# Editing a nanobody against an ArsR family transcriptional regulator

The target, an ArsR family transcriptional regulator: MELLHLFKGLADPVRLRITHLLSQRDELCVCHLTDALSLPQSTVSRHLNTLRSSGLVQAERRGKWVYYCMAHANAHVDVLSALIRQSAIADEELQQDLENLNESIC

The starting nanobody: QVQLVESGGGLVQPGGRLRLSCAASGFTFSTYDMQWYRQSPGTERELVAAIMARDGDTDYGDSVKGRFTISRDNAKTTVYLEMNSLKPEDTATYYCSAYNPLGSYWGRGTQVTVSS

In silico complex, binder last:
Amino acid sequence: MELLHLFKGLADPVRLRITHLLSQRDELCVCHLTDALSLPQSTVSRHLNTLRSSGLVQAERRGKWVYYCMAHANAHVDVLSALIRQSAIADEELQQDLENLNESIC
Amino acid sequence: QVQLVESGGGLVQPGGRLRLSCAASGFTFSTYDMQWYRQSPGTERELVAAIMARDGDTDYGDSVKGRFTISRDNAKTTVYLEMNSLKPEDTATYYCSAYNPLGSYWGRGTQVTVSS
């Protein structure tokens, strides 16, 4: 059942875009995610809660800001991260998200 | 090569003041959020203060609110921590940290000791 929850967490366009960005970095603040995806913070936060509940990501509060990372202690998450990064190489939208992330300033 | 070098630590009496500095080099300072963390032996590292790159917004750990002030000078690539009304429980190694989506950097720390 654990693996099923991970796949269900990824089965959404926005959650795949978020997870892709998190797979490319050690950790990201929510503001950088919203900038990269050009989505409202409420939308990104809702999807991040779903990803955390699925076991794909972890959150850490630092003051009034929240930082997210892939749940890399789980070996299944590491395999999924690698798959996502590989599949993203030829995906125009995922590459654009990454370019936007690289230019984000909060 | 990236460097974060903390300075300004030392021994001070309770109720005293100190100003910590963190000089940064080797990266585009203005695009990084800056933080101060501290750690005492046998404890977890805790956030003391943070200042955002874009808007200069700040936040503080509960135990230091009203006593400490973080600021940054992008022209000097330096972040500061003004520490007032120091208490023995503020004794710790203070670390400067820099974050943006490309990664995090950490300084080596500076010791602050508050003792009679």

The site has three neighbouring parts. Target R25, E27, L28, C29 and H32 run from a loop into a helix and, with Y67, face the nanobody's CDR3. The turn from target R62 to W65 meets CDR2, while I105 and C106, at the end of the target chain, lie against CDR1 and CDR2. Numbering is sequential along each chain and follows no antibody scheme.

All structures and changes in binding described here are computational predictions, not measurements.

## Round 1: D55W and Y99I

Binder D55, in CDR2, only grazes target C106. Binder Y99, in CDR3, hydrogen-bonds to the backbone of target E27 and C29 and rests against E27, H32 and Y67. With tryptophan at 55 and isoleucine at 99, the design ranks far lower than the start, which remains the parent sequence.

No reliable binding pose emerges. Isoleucine has neither tyrosine's ring nor its hydroxyl, a plausible cause, although the bulky tryptophan may contribute.

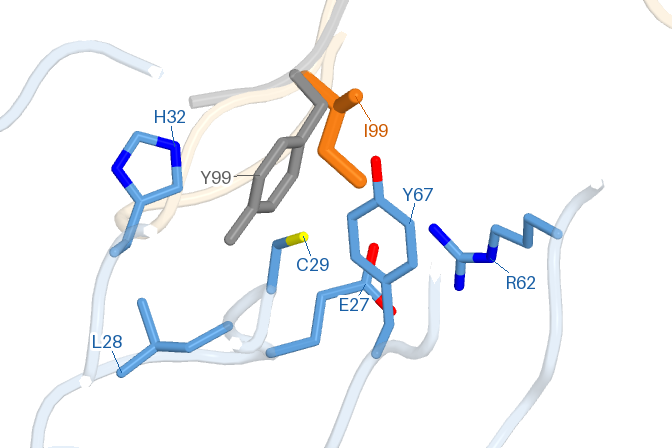
Y99I overlaid on the parent's pose, with the old side chain gray, the new one orange and target residues, including E27, C29, H32 and Y67, blue. These views use one predicted model apiece and draw its polar contacts as dashes; the text counts only contacts that most of the models share.

## Round 2: D57I and Y99E

Glutamate now replaces binder Y99, and isoleucine replaces D57, which forms a salt bridge with target K64 and leans on W65. Predicted affinity decreases sharply.

The variant cannot be placed with confidence. Isoleucine cannot form the salt bridge, and glutamate would bring a negative charge close to target E27, so either edit could be responsible.

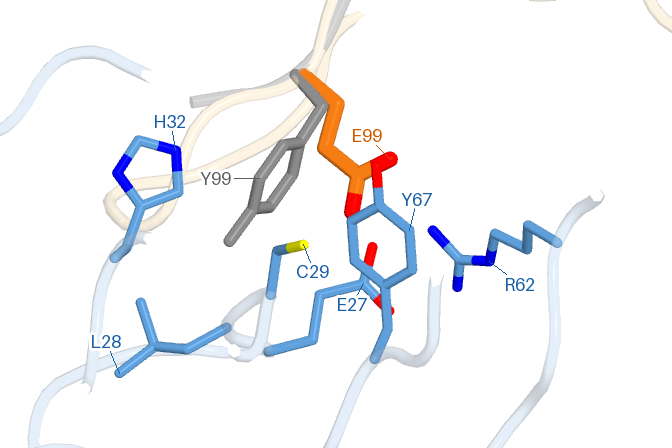
Y99E overlaid on the parent's pose, near target E27, C29, H32 and Y67.

## Round 3: D57N

Asparagine preserves the shape of binder D57 beside target K64 and W65 but removes its charge. The predicted effect is negative.

Again the pose is uncertain. Since the two side chains are so similar in size, the likely loss is the charge pairing with target K64.

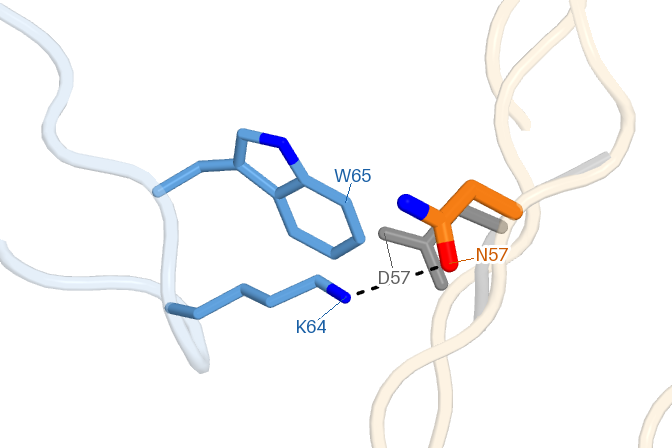
D57N beside target K64 and W65.

## Round 4: M52R

Binder M52, a CDR2 residue lying against target W65, becomes arginine. The design ranks higher, and M52R enters the parent sequence.

Arginine keeps the contact with target W65 and also reaches C106. Its long stem and flat guanidinium group suit a tryptophan surface, and linking two parts of the site probably explains the gain.

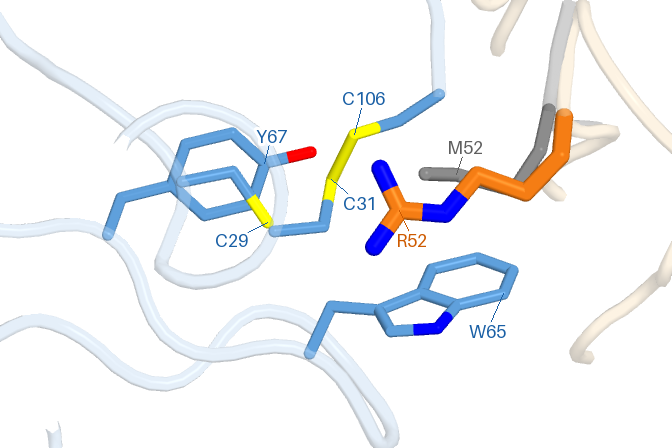
M52R among target C29, C31, W65, Y67 and C106.

## Round 5: Y99V

Valine replaces binder Y99, the residue bonded to the backbone of target E27 and C29, with no accompanying edit. The result is a large decrease in predicted affinity.

There is no dependable pose to inspect, but this time the loss belongs to position 99 alone. A short aliphatic side chain presumably cannot replace either the hydrogen bonds or the ring's packing against target H32 and Y67.

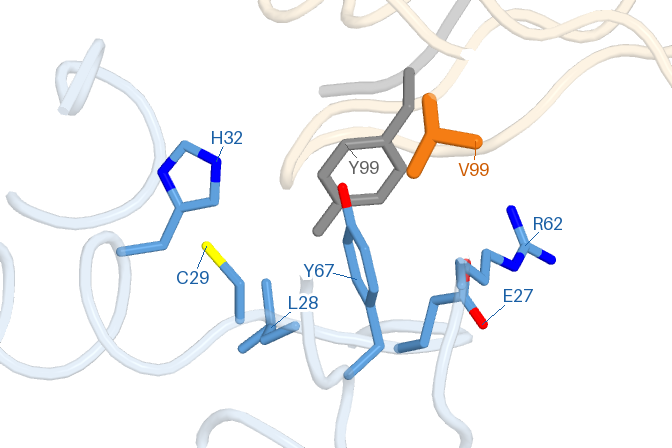
Y99V with target E27, C29, H32 and Y67.

## Round 6: R52M and D55G

Binder R52, touching target W65 and C106, returns to methionine, while D55, at the fringe of target C106, becomes glycine. This pair ranks far below the parent sequence.

Methionine retains only target W65, and glycine makes no lasting contact. Undoing M52R probably accounts for part of the drop, and glycine may add to it by loosening CDR2.

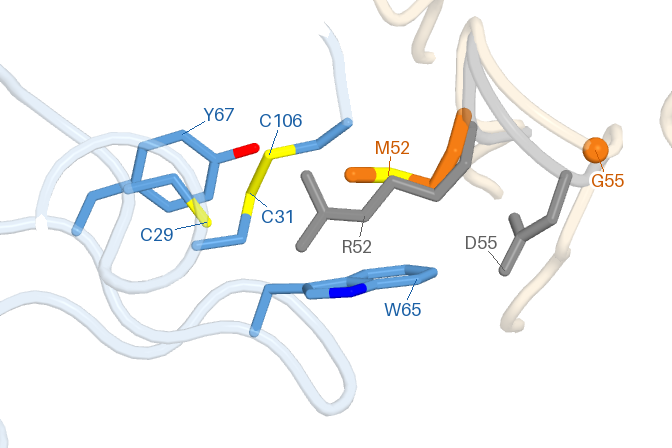
R52M and D55G with target C29, C31, W65, Y67 and C106.

## Round 7: D57Y and Y99T

Tyrosine takes the place of binder D57, the partner of target K64, and threonine replaces binder Y99 beside target H32 and Y67. The predicted effect is strongly negative.

The complex has no well-defined arrangement. The edits cannot be separated here, but each removes a feature that single edits suggest is valuable: the charge at 57 and the tyrosine at 99.

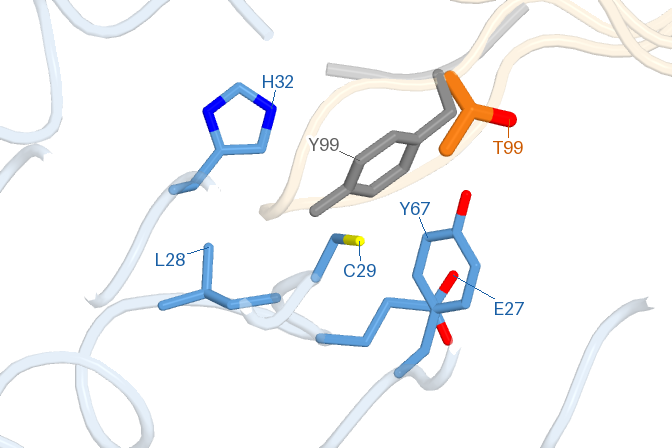
Y99T overlaid on the parent's pose, near target E27, C29, H32 and Y67.

## Round 8: T31S and Y99S

Serine replaces both binder T31, which touches target I105 from CDR1, and binder Y99, with its hydrogen bonds to the target backbone. Predicted affinity decreases steeply.

No trustworthy pose is found. Given Y99V, losing the tyrosine could be explanation enough, so the value of the threonine's methyl group stays unknown.

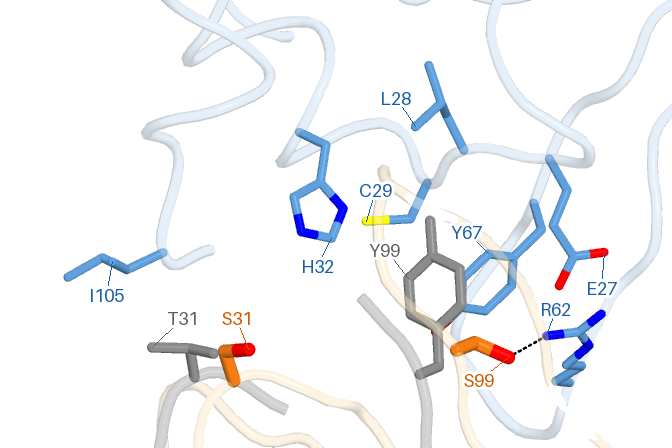
Y99S and T31S with target E27, C29, H32, Y67 and I105.

## Round 9: R52K and A53L

Binder R52, spanning target W65 and C106, becomes lysine. Its neighbour A53, which just brushes target I105 and C106, becomes leucine. The variant ranks much lower.

Its placement is unresolved, even though position 52 stays positive. Lysine may pack less well than arginine, or leucine may crowd the end of the target chain.

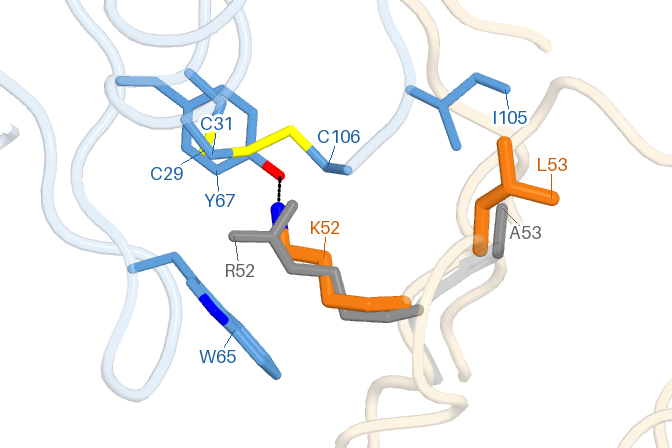
R52K and A53L near target W65, Y67, I105 and C106.

## Round 10: R54K

Binder R54, in CDR2, forms a salt bridge with target D35, hydrogen-bonds to the I105 backbone and lies against I105 and C106. Its own backbone also bonds to that of target C106. With lysine here, predicted affinity increases, and the parent sequence now carries M52R and R54K.

Lysine keeps the packing and the bond between backbones, but loses the salt bridge and the hydrogen bond to target I105. The contacts do not explain the improvement.

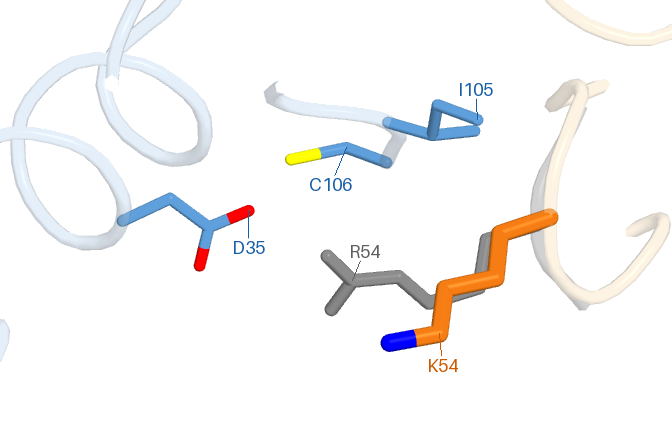
R54K beside target D35, I105 and C106.

## Round 11: D33N and L102E

Binder D33, in CDR1, has only marginal contact with target Y67 and C106, as does binder L102, in CDR3, with target R25 and N102. Changing them to asparagine and glutamate, respectively, has a positive predicted effect, and both edits join the parent sequence.

Binder E102 forms a salt bridge with target R25, while binder N33 skims target H32 and C106. Elsewhere, binder D59 loses contact with target G63. The new charge pair is an appealing explanation, but removing the charge at 33 may also help.

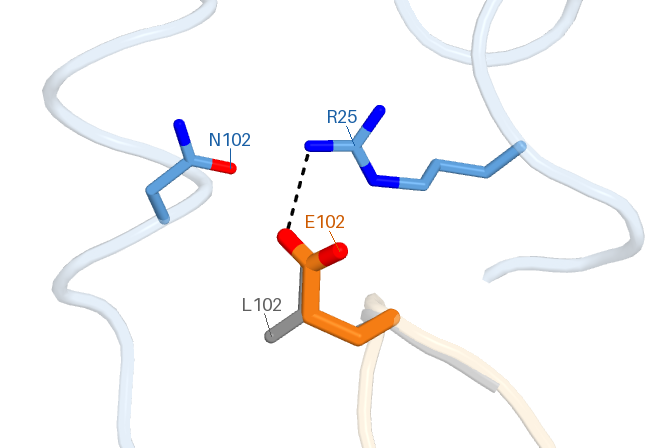
L102E beside target R25 and N102.

## Round 12: N33P

Proline replaces binder N33, at the edge of target H32 and C106. The design ranks far lower.

Proline settles against target C106, and binder L47 and D59 regain contact with target R62 and G63, respectively. However, binder K54 leaves target I105, and binder E102 loses its bridge to target R25. Proline's constrained backbone may shift how the loops sit.

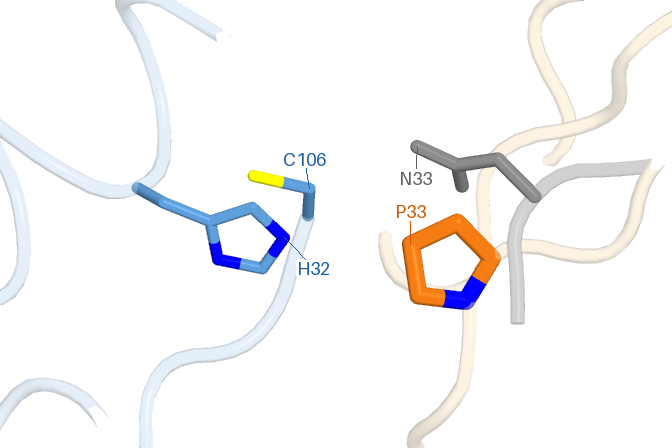
N33P with target H32 and C106.

## Round 13: P101L

Binder P101, in CDR3, nestles against target L28, H32 and L101, and its backbone hydrogen-bonds to target R25. Substituting leucine has a large negative predicted effect.

The leucine touches target R25 and H32, but the hydrogen bond and the contacts with target L28 and L101 are gone. Proline's compact ring probably both fits this hydrophobic patch and holds the backbone in position.

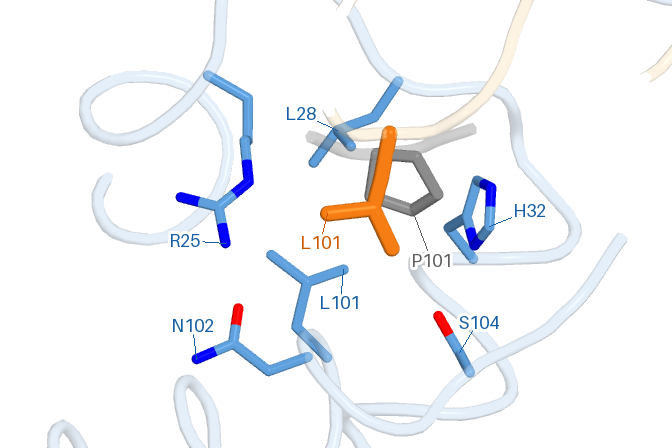
Binder P101L among target R25, L28, H32 and L101.

## Round 14: N33I

Binder N33, with its faint contacts to target H32 and C106, now becomes isoleucine. Predicted affinity decreases greatly.

Isoleucine meets target C106, binder R52 adds target C31, and binder D59 adds target G63. These gains leave the loss unexplained, though together with N33P it suggests that this position prefers a small polar residue.

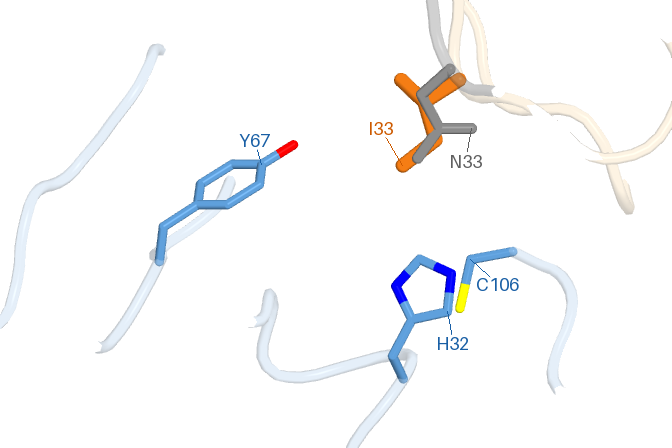
N33I with target H32, Y67 and C106.

## Round 15: D59E

Binder D59 hydrogen-bonds to the backbone of target K64 and sits against K64 and W65. Glutamate keeps the charge and adds one methylene. The variant ranks far below the parent sequence.

Glutamate retains the hydrogen bond but trades target W65 for G63. Binder A50 and D57 also lose target W65, and binder T58 loses its backbone hydrogen bond to target K64, although binder Y99 gains a bond to target H32. The extra length seems to displace CDR2 from the tryptophan.

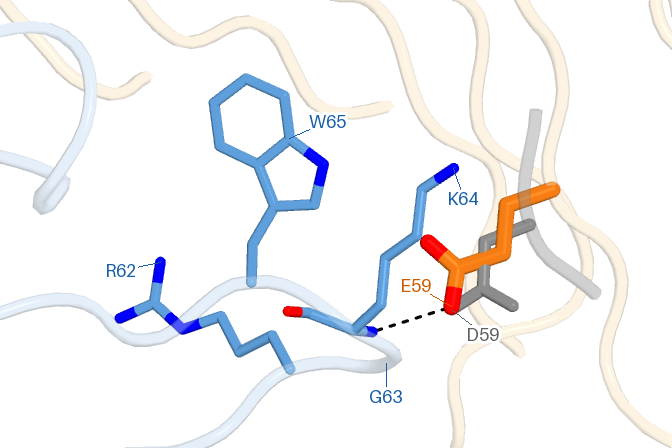
D59E beside target R62, G63, K64 and W65.

## Round 16: D59R

Arginine replaces the same binder aspartate against target K64 and W65. Here the predicted effect is heavily negative.

No convincing pose results. Arginine is longer still than glutamate and would bring a positive charge near target R62 and K64, so both size and charge probably count against it.

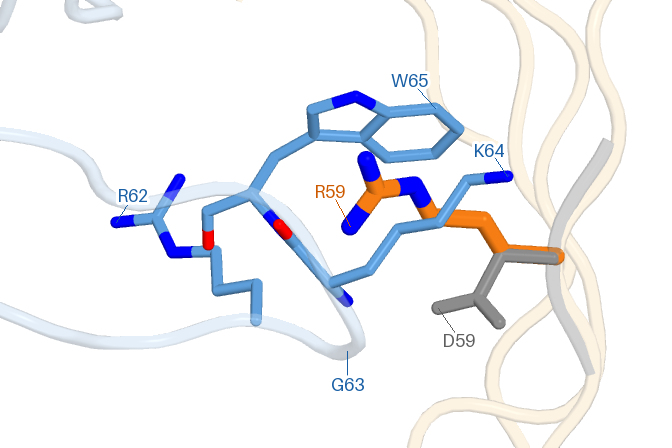
D59R overlaid on the parent's pose, near target R62, G63, K64 and W65.

## The design with M52R, R54K, D33N and L102E

The best design comes from round 11: QVQLVESGGGLVQPGGRLRLSCAASGFTFSTYNMQWYRQSPGTERELVAAIRAKDGDTDYGDSVKGRFTISRDNAKTTVYLEMNSLKPEDTATYYCSAYNPEGSYWGRGTQVTVSS

It ranks far higher than the start, and its interface is predicted with confidence.

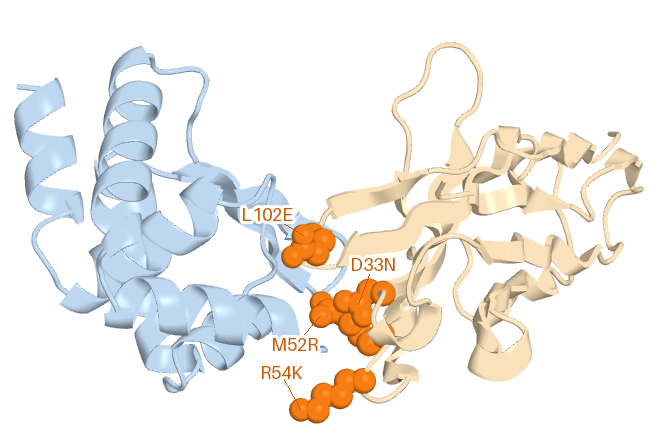
The final complex, with the target pale blue, the binder pale orange and side chains that differ from the start as orange spheres.

## What this target wants from a binder

In CDR3, the predictions favor tyrosine at 99 to bond to the backbone of target E27 and C29, and proline at 101 against target L28, H32 and L101. Glutamate at binder 102 pairs with target R25, though its benefit is seen only together with asparagine at binder 33.

In CDR2, they favor surrounding target W65 with binder A50, R52, D57 and D59. Arginine at 52 also reaches target C106, the negative charge at 57 complements target K64, and the short aspartate at 59 fits the turn. Binder K54, which ranks above arginine, joins T31 in covering the end of the target chain.

The predictions argue against replacing binder Y99 or P101, neutralizing D57, lengthening D59, or putting proline or isoleucine at 33. Extra contacts alone are a poor guide: N33I adds some and ranks far lower, while R54K gives some up and ranks higher.